# Minibinder mutants against a cyanobacterial TPR protein

The target is a tetratricopeptide TPR_1 repeat-containing protein from Cyanophyceae.

Target sequence: MIWRHRLRRIPPDTFAFEVTAYDQALAIKPDKHEAWYNRGNALRNLGKYAEALTSYDQAIAIKPDKHEAWNNRGLALAYLKKYHDAIASYDQALLIQPQDNCAYYNKACCYGLLGDVDLAIENLRQVIKHNSEECREMLKTDSDFDGIRSDMRFHALIMGNS

Starting binder sequence: MTEEERKTEERIADLYELAGLLMREAKKYKGLEEAKQAFIRRIESILKNAKNKKELARLLKEAAEEFKRLIAEQREREARAGIPPFDVQ

In silico complex, binder last:
């Protein structure tokens, strides 16, 4: 939307301000994994996905069991269209937190973009176990699944018959 | 470096991280767009201009308390909108 685009032009420096704040914290104490993680989040919002990856990797190097960092690393990789690398990162998040519905949904998005119906549905079933109504509503419009939307197994999942 | 000095440096690092987190939290709320931008620019100004650790902490606390009141009022009005779990980062 043109007016939404104009409003977003005003905020880009606010994510840069966040990065600056985290960099000041990291200059004093470079082993703050939360600051590295949040730096990555701000960089991803700026569209600087490669720099976001570097920040998430630093957070993970300090705290390898931070499943949020593994999940958001996967998001950055998915934006770079590195879907298999993203899935590997989500799998690390799930190894740490097996009930991370965000990681399951994000894996399913990657499989949807890859056209792998069976693996997309397998991961979506994990999400639907705990948040079925909300997940099904999202699936109706999420364009990541457009390439598999005509498959009967995907349609059954949306309709609640799977 | 004394134990007191080391603890003081750690508190300063925590304050810089807090400043970043306050800016992040402000951005996630819908509505209050002018107040959000003013708040974020206020935090940025505090980071550039605070002369010492006590002033940094005081100014960040004051800014956060004021904005928390605005957020609480907005959240009460928007509590029925729902926040999908899949939006969590």
């Amino acid at each position: 939307m043109i007016w939404r685009h104009r409003l977003r032009r005003i905020p880009p420096d606010t994510f840069a301000f966040e990065v600056t704040a985290y960099d000041q914290a990291l200059a004093i104490k470079p082993d703050k994994h939360e600051a590295w993680y949040n730096r990555g989040n701000a960089l991803r919002n700026l569209g600087k996905y490669a720099e976001a990856l570097t920040s998430y990797d630093q957070a993970i190097a300090i705290k390898p069991d931070k499943h949020e960092a593994w999940n958001n690393r996967g998001l950055a990789l998915a934006y770079l269209k590195k879907y298999h690398d993203a899935i590997a990162s989500y799998d690390q998040a799930l190894l740490i937190q097996p009930q991370d519905n965000c990681a399951y949904y994000n894996k399913a998005c990657c499989y949807g973009l890859l056209g792998d119906v069976d693996l997309a549905i397998e991961n979506l079933r994990q999400v639907i176990k705990h948040n079925s109504e909300e997940c099904r509503e999202m699936l109706k419009t999420d364009s990541d699944f457009d390439g598999i939307r005509s498959d009967m197994r995907f349609h059954a999942l949306i309709m609640g018959n799977s | 470096m004394t134990e007191e000095e080391r603890k003081t440096e750690e508190r300063i690092a925590d304050l810089y991280e807090l400043a970043g987190l306050l800016m992040r939290e402000a951005k996630k709320y819908k509505g209050l767009e002018e107040a959000k931008q003013a708040f974020i620019r206020r935090i940025e100004s505090i980071l550039k201009n605070a002369k010492n650790k006590k002033e940094l902490a005081r100014l960040l606390k004051e800014a956060a308390e004021e904005f928390k009141r605005l957020i609480a009022e907005q959240r009460e009005r928007e509590a029925r909108a729902g926040i999908p779990p899949f939006d969590v980062q």

All structures and effects described here are predictions from a structural model, and none has been verified by experiment.

## 1. E9Y and E44K

With E9Y and E44K, the binder's predicted association with the target deteriorates sharply. In the starting design, Glu9 on helix 1 grazes the target's Ile28, and Glu44 on helix 2 rests against the target's Phe17. The mutant adds a bulky ring at one site and reverses the charge at the other. It has no reliable pose, and either mutation could be responsible.

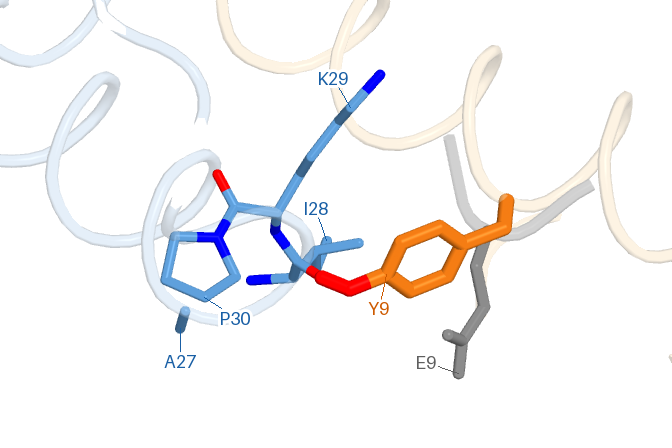
E9Y near the target's Ile28 and Lys29, with the old side chain in gray, the new one in orange and target residues in blue. Throughout, dashed lines are the polar contacts of just the one model drawn; the text counts only contacts that most of the models share.

## 2. A19D and R24G

Set against the starting design, the A19D/R24G mutant is predicted to bind far more weakly. On helix 1, Ala19 lightly touches the target's Ala21, while Arg24 lies against the target's Glu18 and hydrogen-bonds to its Asn38. The model cannot place the mutant with confidence. Losing arginine's contacts, loosening the helix with glycine and putting a charge beside a nonpolar residue may all contribute.

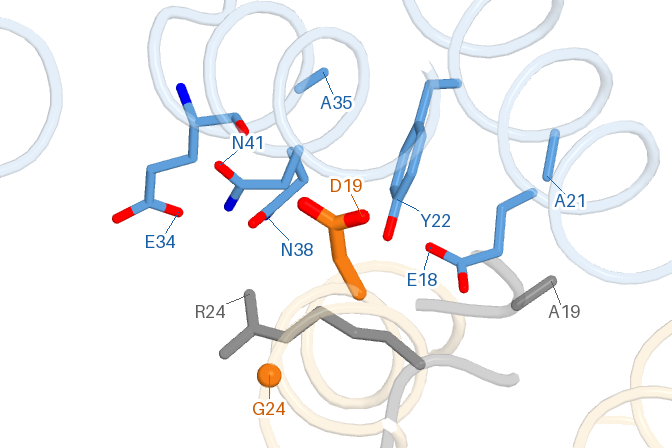
A19D and R24G overlaid on the earlier pose, with the target's Glu18, Ala21 and Asn38.

## 3. E17S and F86M

Predicted binding by the E17S/F86M mutant trails far behind that of the starting design. Glu17 on helix 1 forms a salt bridge with the target's Lys32 and a hydrogen bond to the backbone of its Ala35, though it also sits near the like-charged Glu34. The binder's Phe86, in a loop, has no lasting target contact. No dependable pose emerges, so the loss cannot be pinned on Glu17.

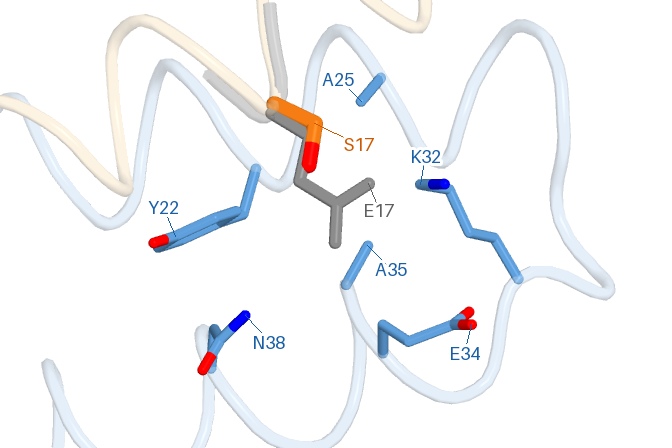
E17S with the target's Lys32, Glu34 and Ala35.

## 4. G20E

In the G20E mutant, the modelled bond with the target is much weaker than in the starting design. Gly20 on helix 1 hydrogen-bonds through its backbone to the target's Tyr22, and the mutant finds no convincing pose. Glycine probably lets the helix approach so closely that there is no room for glutamate.

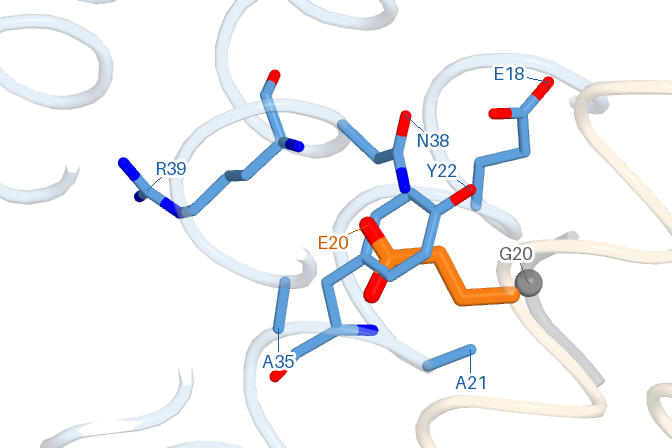
G20E overlaid on the earlier pose, with the target's Glu18, Ala21 and Tyr22.

## 5. A13P

For A13P, the prediction is greatly weakened binding relative to the starting design. Ala13 sits within helix 1, against the target's Ile28. Proline lacks the backbone hydrogen that a helix needs, so it likely distorts this stretch of the binding face. The mutant's placement is uncertain.

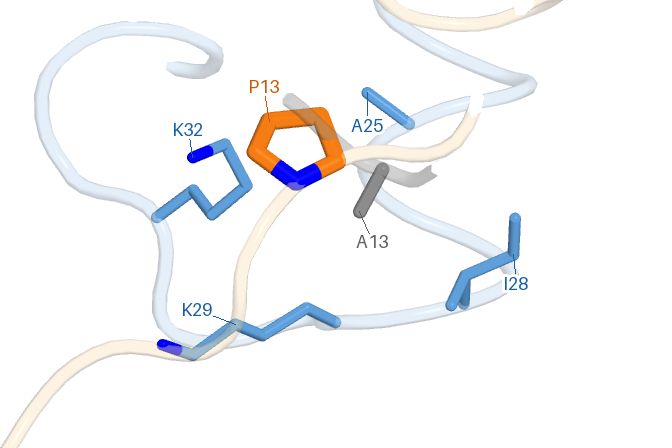
A13P overlaid on the earlier pose, with the target's Ala25 and Ile28.

## 6. E9I and A13M

With E9I and A13M, the predicted association falls off steeply. The binder's Glu9 and Ala13, a helical turn apart, both face the target's Ile28. The replacements are hydrophobic, as Ile28 is, yet they yield no reliable pose. Methionine may be too large for alanine's space, although branched isoleucine could also fit poorly.

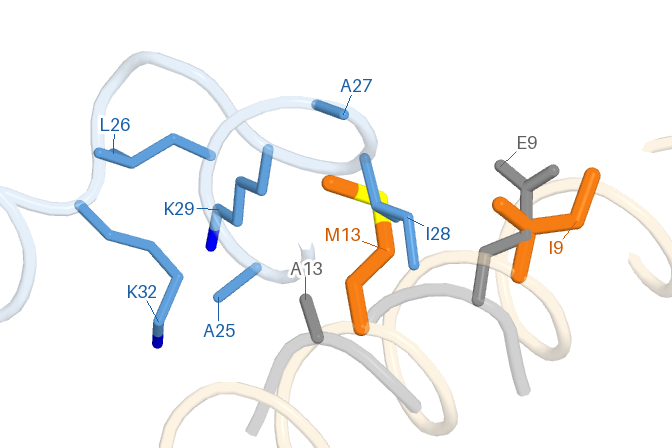
E9I and A13M overlaid on the earlier pose, with the target's Ala25, Ile28 and Lys29.

## 7. M23D and F86W

Compared with the starting design, the M23D/F86W mutant is expected to bind far more weakly. Met23 on helix 1 lies across the target's Phe17 and Glu18, while the binder's Phe86 has no consistent contact. Aspartate would bring a negative charge next to an aromatic ring and another acid. That is a plausible reason for the lack of a trustworthy pose, but the tryptophan cannot be ruled out.

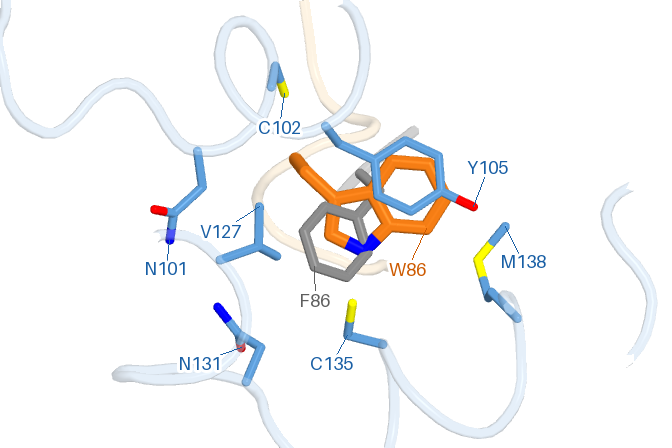
F86W with the target's Tyr105, Val127 and Met138.

## 8. E9L and V88L

Predicted binding by the E9L/V88L mutant surpasses that of the starting design. Where Glu9 only brushed the target's Ile28, Leu9 settles against it, and the binder's Glu17 gains contact with the target's Tyr22. Loop position 88 has no stable contact before or after. The hydrophobic pairing with Ile28 is the more visible explanation, though it is not tested alone. Both mutations are carried forward.

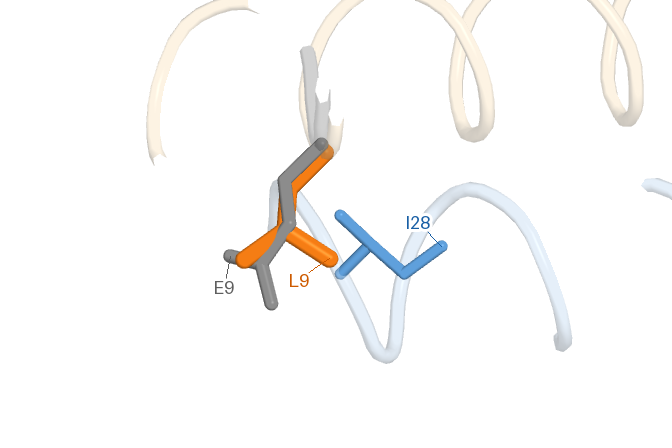
E9L beside the target's Ile28.

## 9. G20K and E44P

In the G20K/E44P mutant, the computed bond with the target is far weaker than in the best design so far. Lysine adds a long side chain where the binder's backbone meets the target's Tyr22, and proline interrupts helix 2 where Glu44 touched the target's Phe17. No credible pose results. This agrees with G20E in suggesting little room at position 20, but proline could be disruptive by itself.

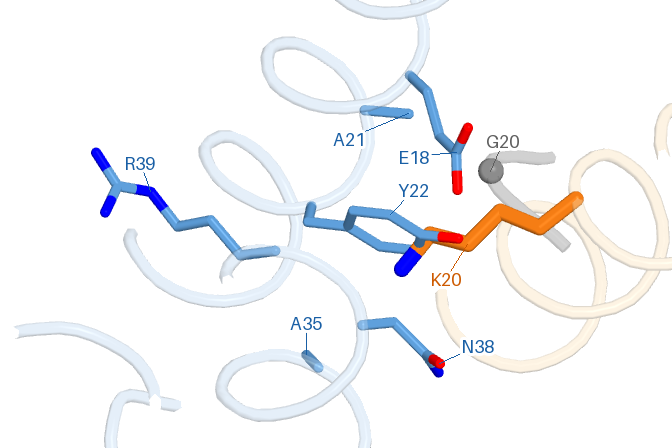
G20K overlaid on the earlier pose, with the target's Glu18, Ala21 and Tyr22.

## 10. L9N and E17A

For L9N with E17A, predicted binding is about unchanged from the best design so far. Asn9 still meets the target's Ile28. Ala17 only skims the target's Tyr22, Ala25 and Lys32, giving up the salt bridge and the hydrogen bond to Ala35 but also escaping the like charge of Glu34. These effects may offset each other, and neither Leu9 nor Glu17 appears indispensable. The contacts do not explain why E17S/F86M fares so differently. Neither mutation is kept.

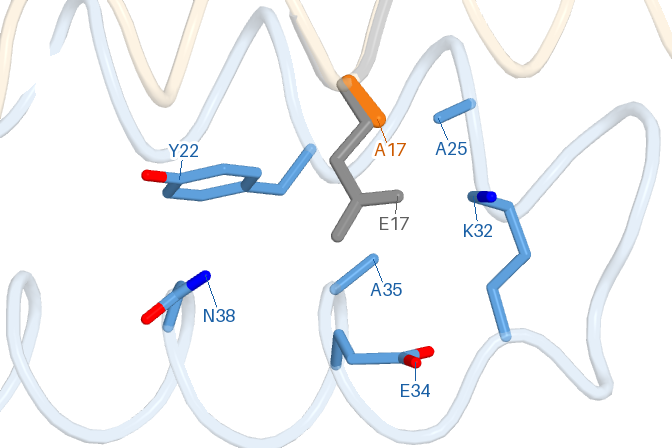
E17A with the target's Tyr22, Ala25, Lys32 and Glu34.

## 11. L9Y

With L9Y, the modelled association seems to deteriorate. Tyr9 lies against the target's Ile28 just as Leu9 does, so the contacts alone do not account for the drop. Since asparagine is tolerated alongside E17A, the trouble may be the ring's bulk more than its polar hydroxyl. Leu9 stays.

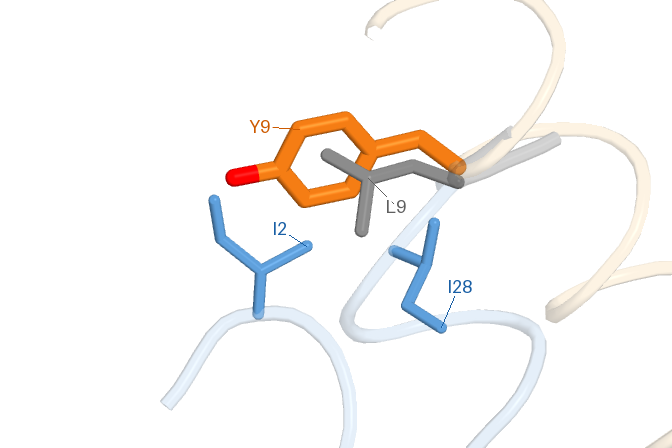
L9Y with the target's Ile2 and Ile28, the earlier binder overlaid on the mutant's pose.

## 12. Y16F

Against the best design so far, the Y16F mutant is predicted to bind more tightly. With or without its hydroxyl, this helix 1 ring covers the target's Gln24, Ala25 and Ile28. Elsewhere, the binder's Ala19 and Phe39 gain contact with the target's Phe17, and Met23 reaches the target's Thr14. Meanwhile, the binder's Glu44 leaves Phe17 and its Leu47 leaves the target's Ala21. A plain ring may suit this largely nonpolar patch and let the helices settle a little differently. Y16F is carried forward.

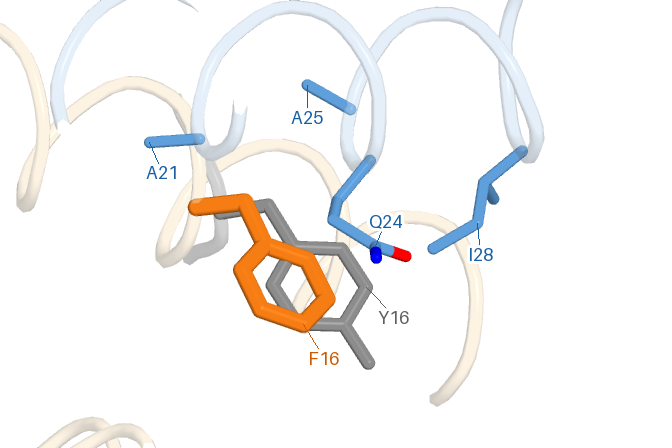
Y16F with the target's Ala21, Gln24, Ala25 and Ile28.

## 13. A13H and M23Q

Computed binding by the A13H/M23Q mutant falls far short of the best design so far. Ala13 nestled against the target's Ala25 and Ile28, whereas His13 makes no lasting contact. Met23 touched the target's Thr14 and Phe17, whereas Gln23 meets Phe15 in a different overall pose. Crowding at position 13, added polarity at position 23, or both may displace the binder.

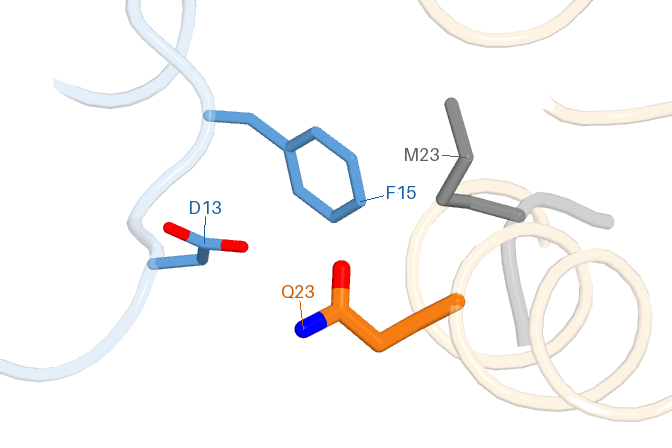
M23Q with the target's Asp13 and Phe15, the earlier binder overlaid on the mutant's pose.

## 14. T2S

In the T2S mutant, the predicted bond with the target is about as strong as in the best design so far. Neither residue at this loop position, near the binder's N-terminus, holds a target contact. The binder's Glu17 is no longer close to the target's Glu34, with no evident benefit. Thr2 stays.

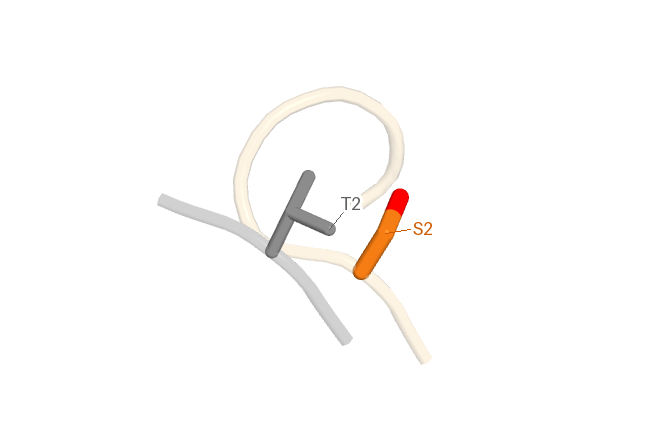
T2S, with no target residue near enough to be drawn.

## 15. D14W and M23L

For D14W with M23L, the prediction is much weaker binding than for the best design so far. On helix 1, Trp14 gives up aspartate's salt bridge with the target's Lys32 and finds no regular partner. Leu23 keeps the target's Phe17 but loses Thr14. The binder's Phe16 also loses the target's Ile28, and its Glu17 loses its snug fit against Lys32 and its hydrogen bond to Ala35. Helix 1 appears to loosen, perhaps through the missing charge, leucine's shorter reach or both.

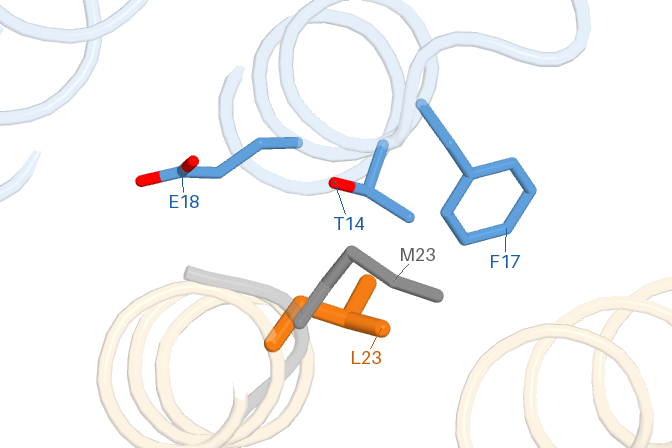
M23L with the target's Thr14, Phe17 and Glu18.

## 16. F16Y and Q37M

With F16Y and Q37M, the predicted association seems to hold. Tyr16 covers the same target residues as Phe16, while Met37 on helix 2 trades glutamine's hydrogen bond to the target's Asp13 for contact with Thr14. The binder's Glu44 and Leu47 regain their earlier contacts, its Arg24 bonds to the target's Asn38, and its Ala19 leaves the target's Phe17. Methionine may compensate for the restored hydroxyl, or the preference for phenylalanine may be modest. Neither mutation is kept.

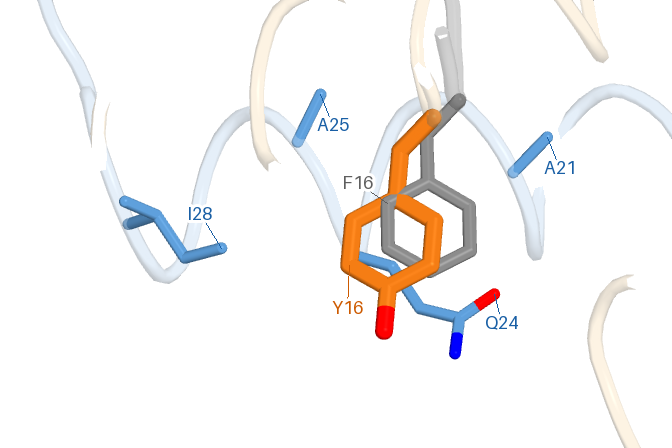
F16Y with the target's Ala21, Gln24, Ala25 and Ile28.

## 17. L47K and F86Y

Compared with the best design so far, the L47K/F86Y mutant is expected to bind more tightly. Leu47 on helix 2 had no consistent contact by this point, but Lys47 lies along the target's Gln24 and hydrogen-bonds to it. Loop residue 86 rests against the target's Arg8 as either ring. The target's Lys29 gains contact with the binder's Glu10 and Ala13 and a salt bridge with Asp14. Some contacts lapse, including binder Phe16 with target Ile28 and binder Glu17 with target Tyr22. Lysine's reach and polar tip offer a likely explanation, though tyrosine may contribute. Both mutations are kept.

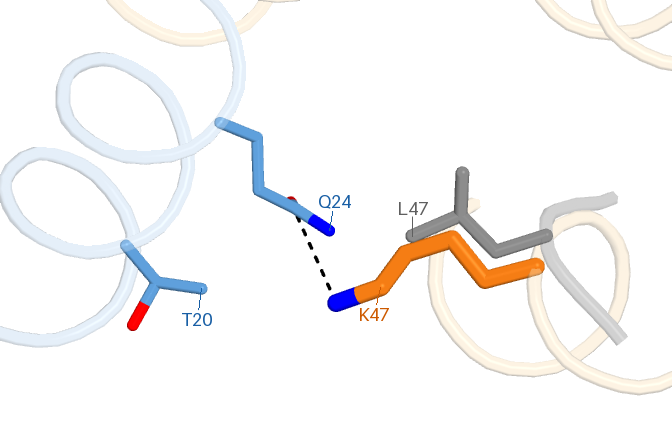
L47K with the target's Thr20 and Gln24.

## What this target wants from a binder

The best design overall carries E9L, Y16F, L47K, F86Y and V88L. It is predicted to bind far better than the starting design, with a confidently modelled interface.

Final binder sequence: MTEEERKTLERIADLFELAGLLMREAKKYKGLEEAKQAFIRRIESIKKNAKNKKELARLLKEAAEEFKRLIAEQREREARAGIPPYDLQ

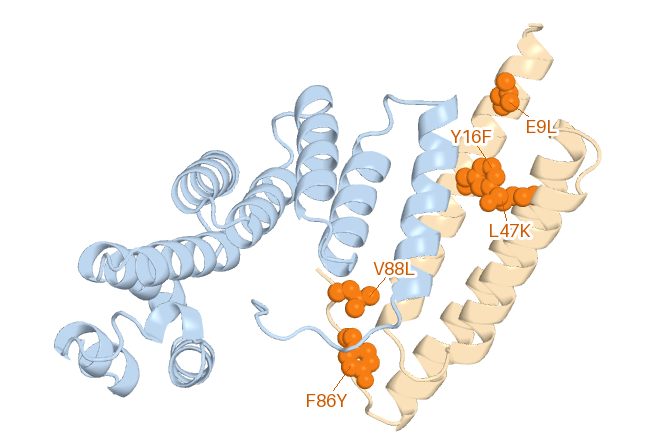
The final complex, with the target in pale blue, the binder in pale orange and the side chains that differ from the start as orange spheres.

The predictions favor a close-fitting helix 1, with glycine at binder position 20 against the target's Tyr22 and alanine at 13 against Ala25 and Ile28. They favor phenylalanine at 16, over the target's Gln24 and Ala25. Leucine does better than tyrosine at 9, although its contact with Ile28 is not a steady feature of the final model. The target's Phe17 gathers a nonpolar cluster of the binder's Ala19, Met23, Phe39, Ile40 and Ile43. Every mutant that replaces Met23 fares far worse, but each carries a second mutation.

Around these contacts, the predictions favor complementary polar groups. The binder's Asp14 pairs with the target's Lys29 and Lys32, and its Lys27 with Glu18. Its Gln37 hydrogen-bonds to the target's Asp13, and its Lys47 to Gln24. The binder's Glu17 also pairs with Lys32, but can give way to alanine in at least one setting.

The predictions argue against proline at position 13, a long charged side chain at 20 and tyrosine at 9. With less certainty, because the mutations come in pairs, they also discourage bulk at 13, polar residues at 23 and removing the charge at 14.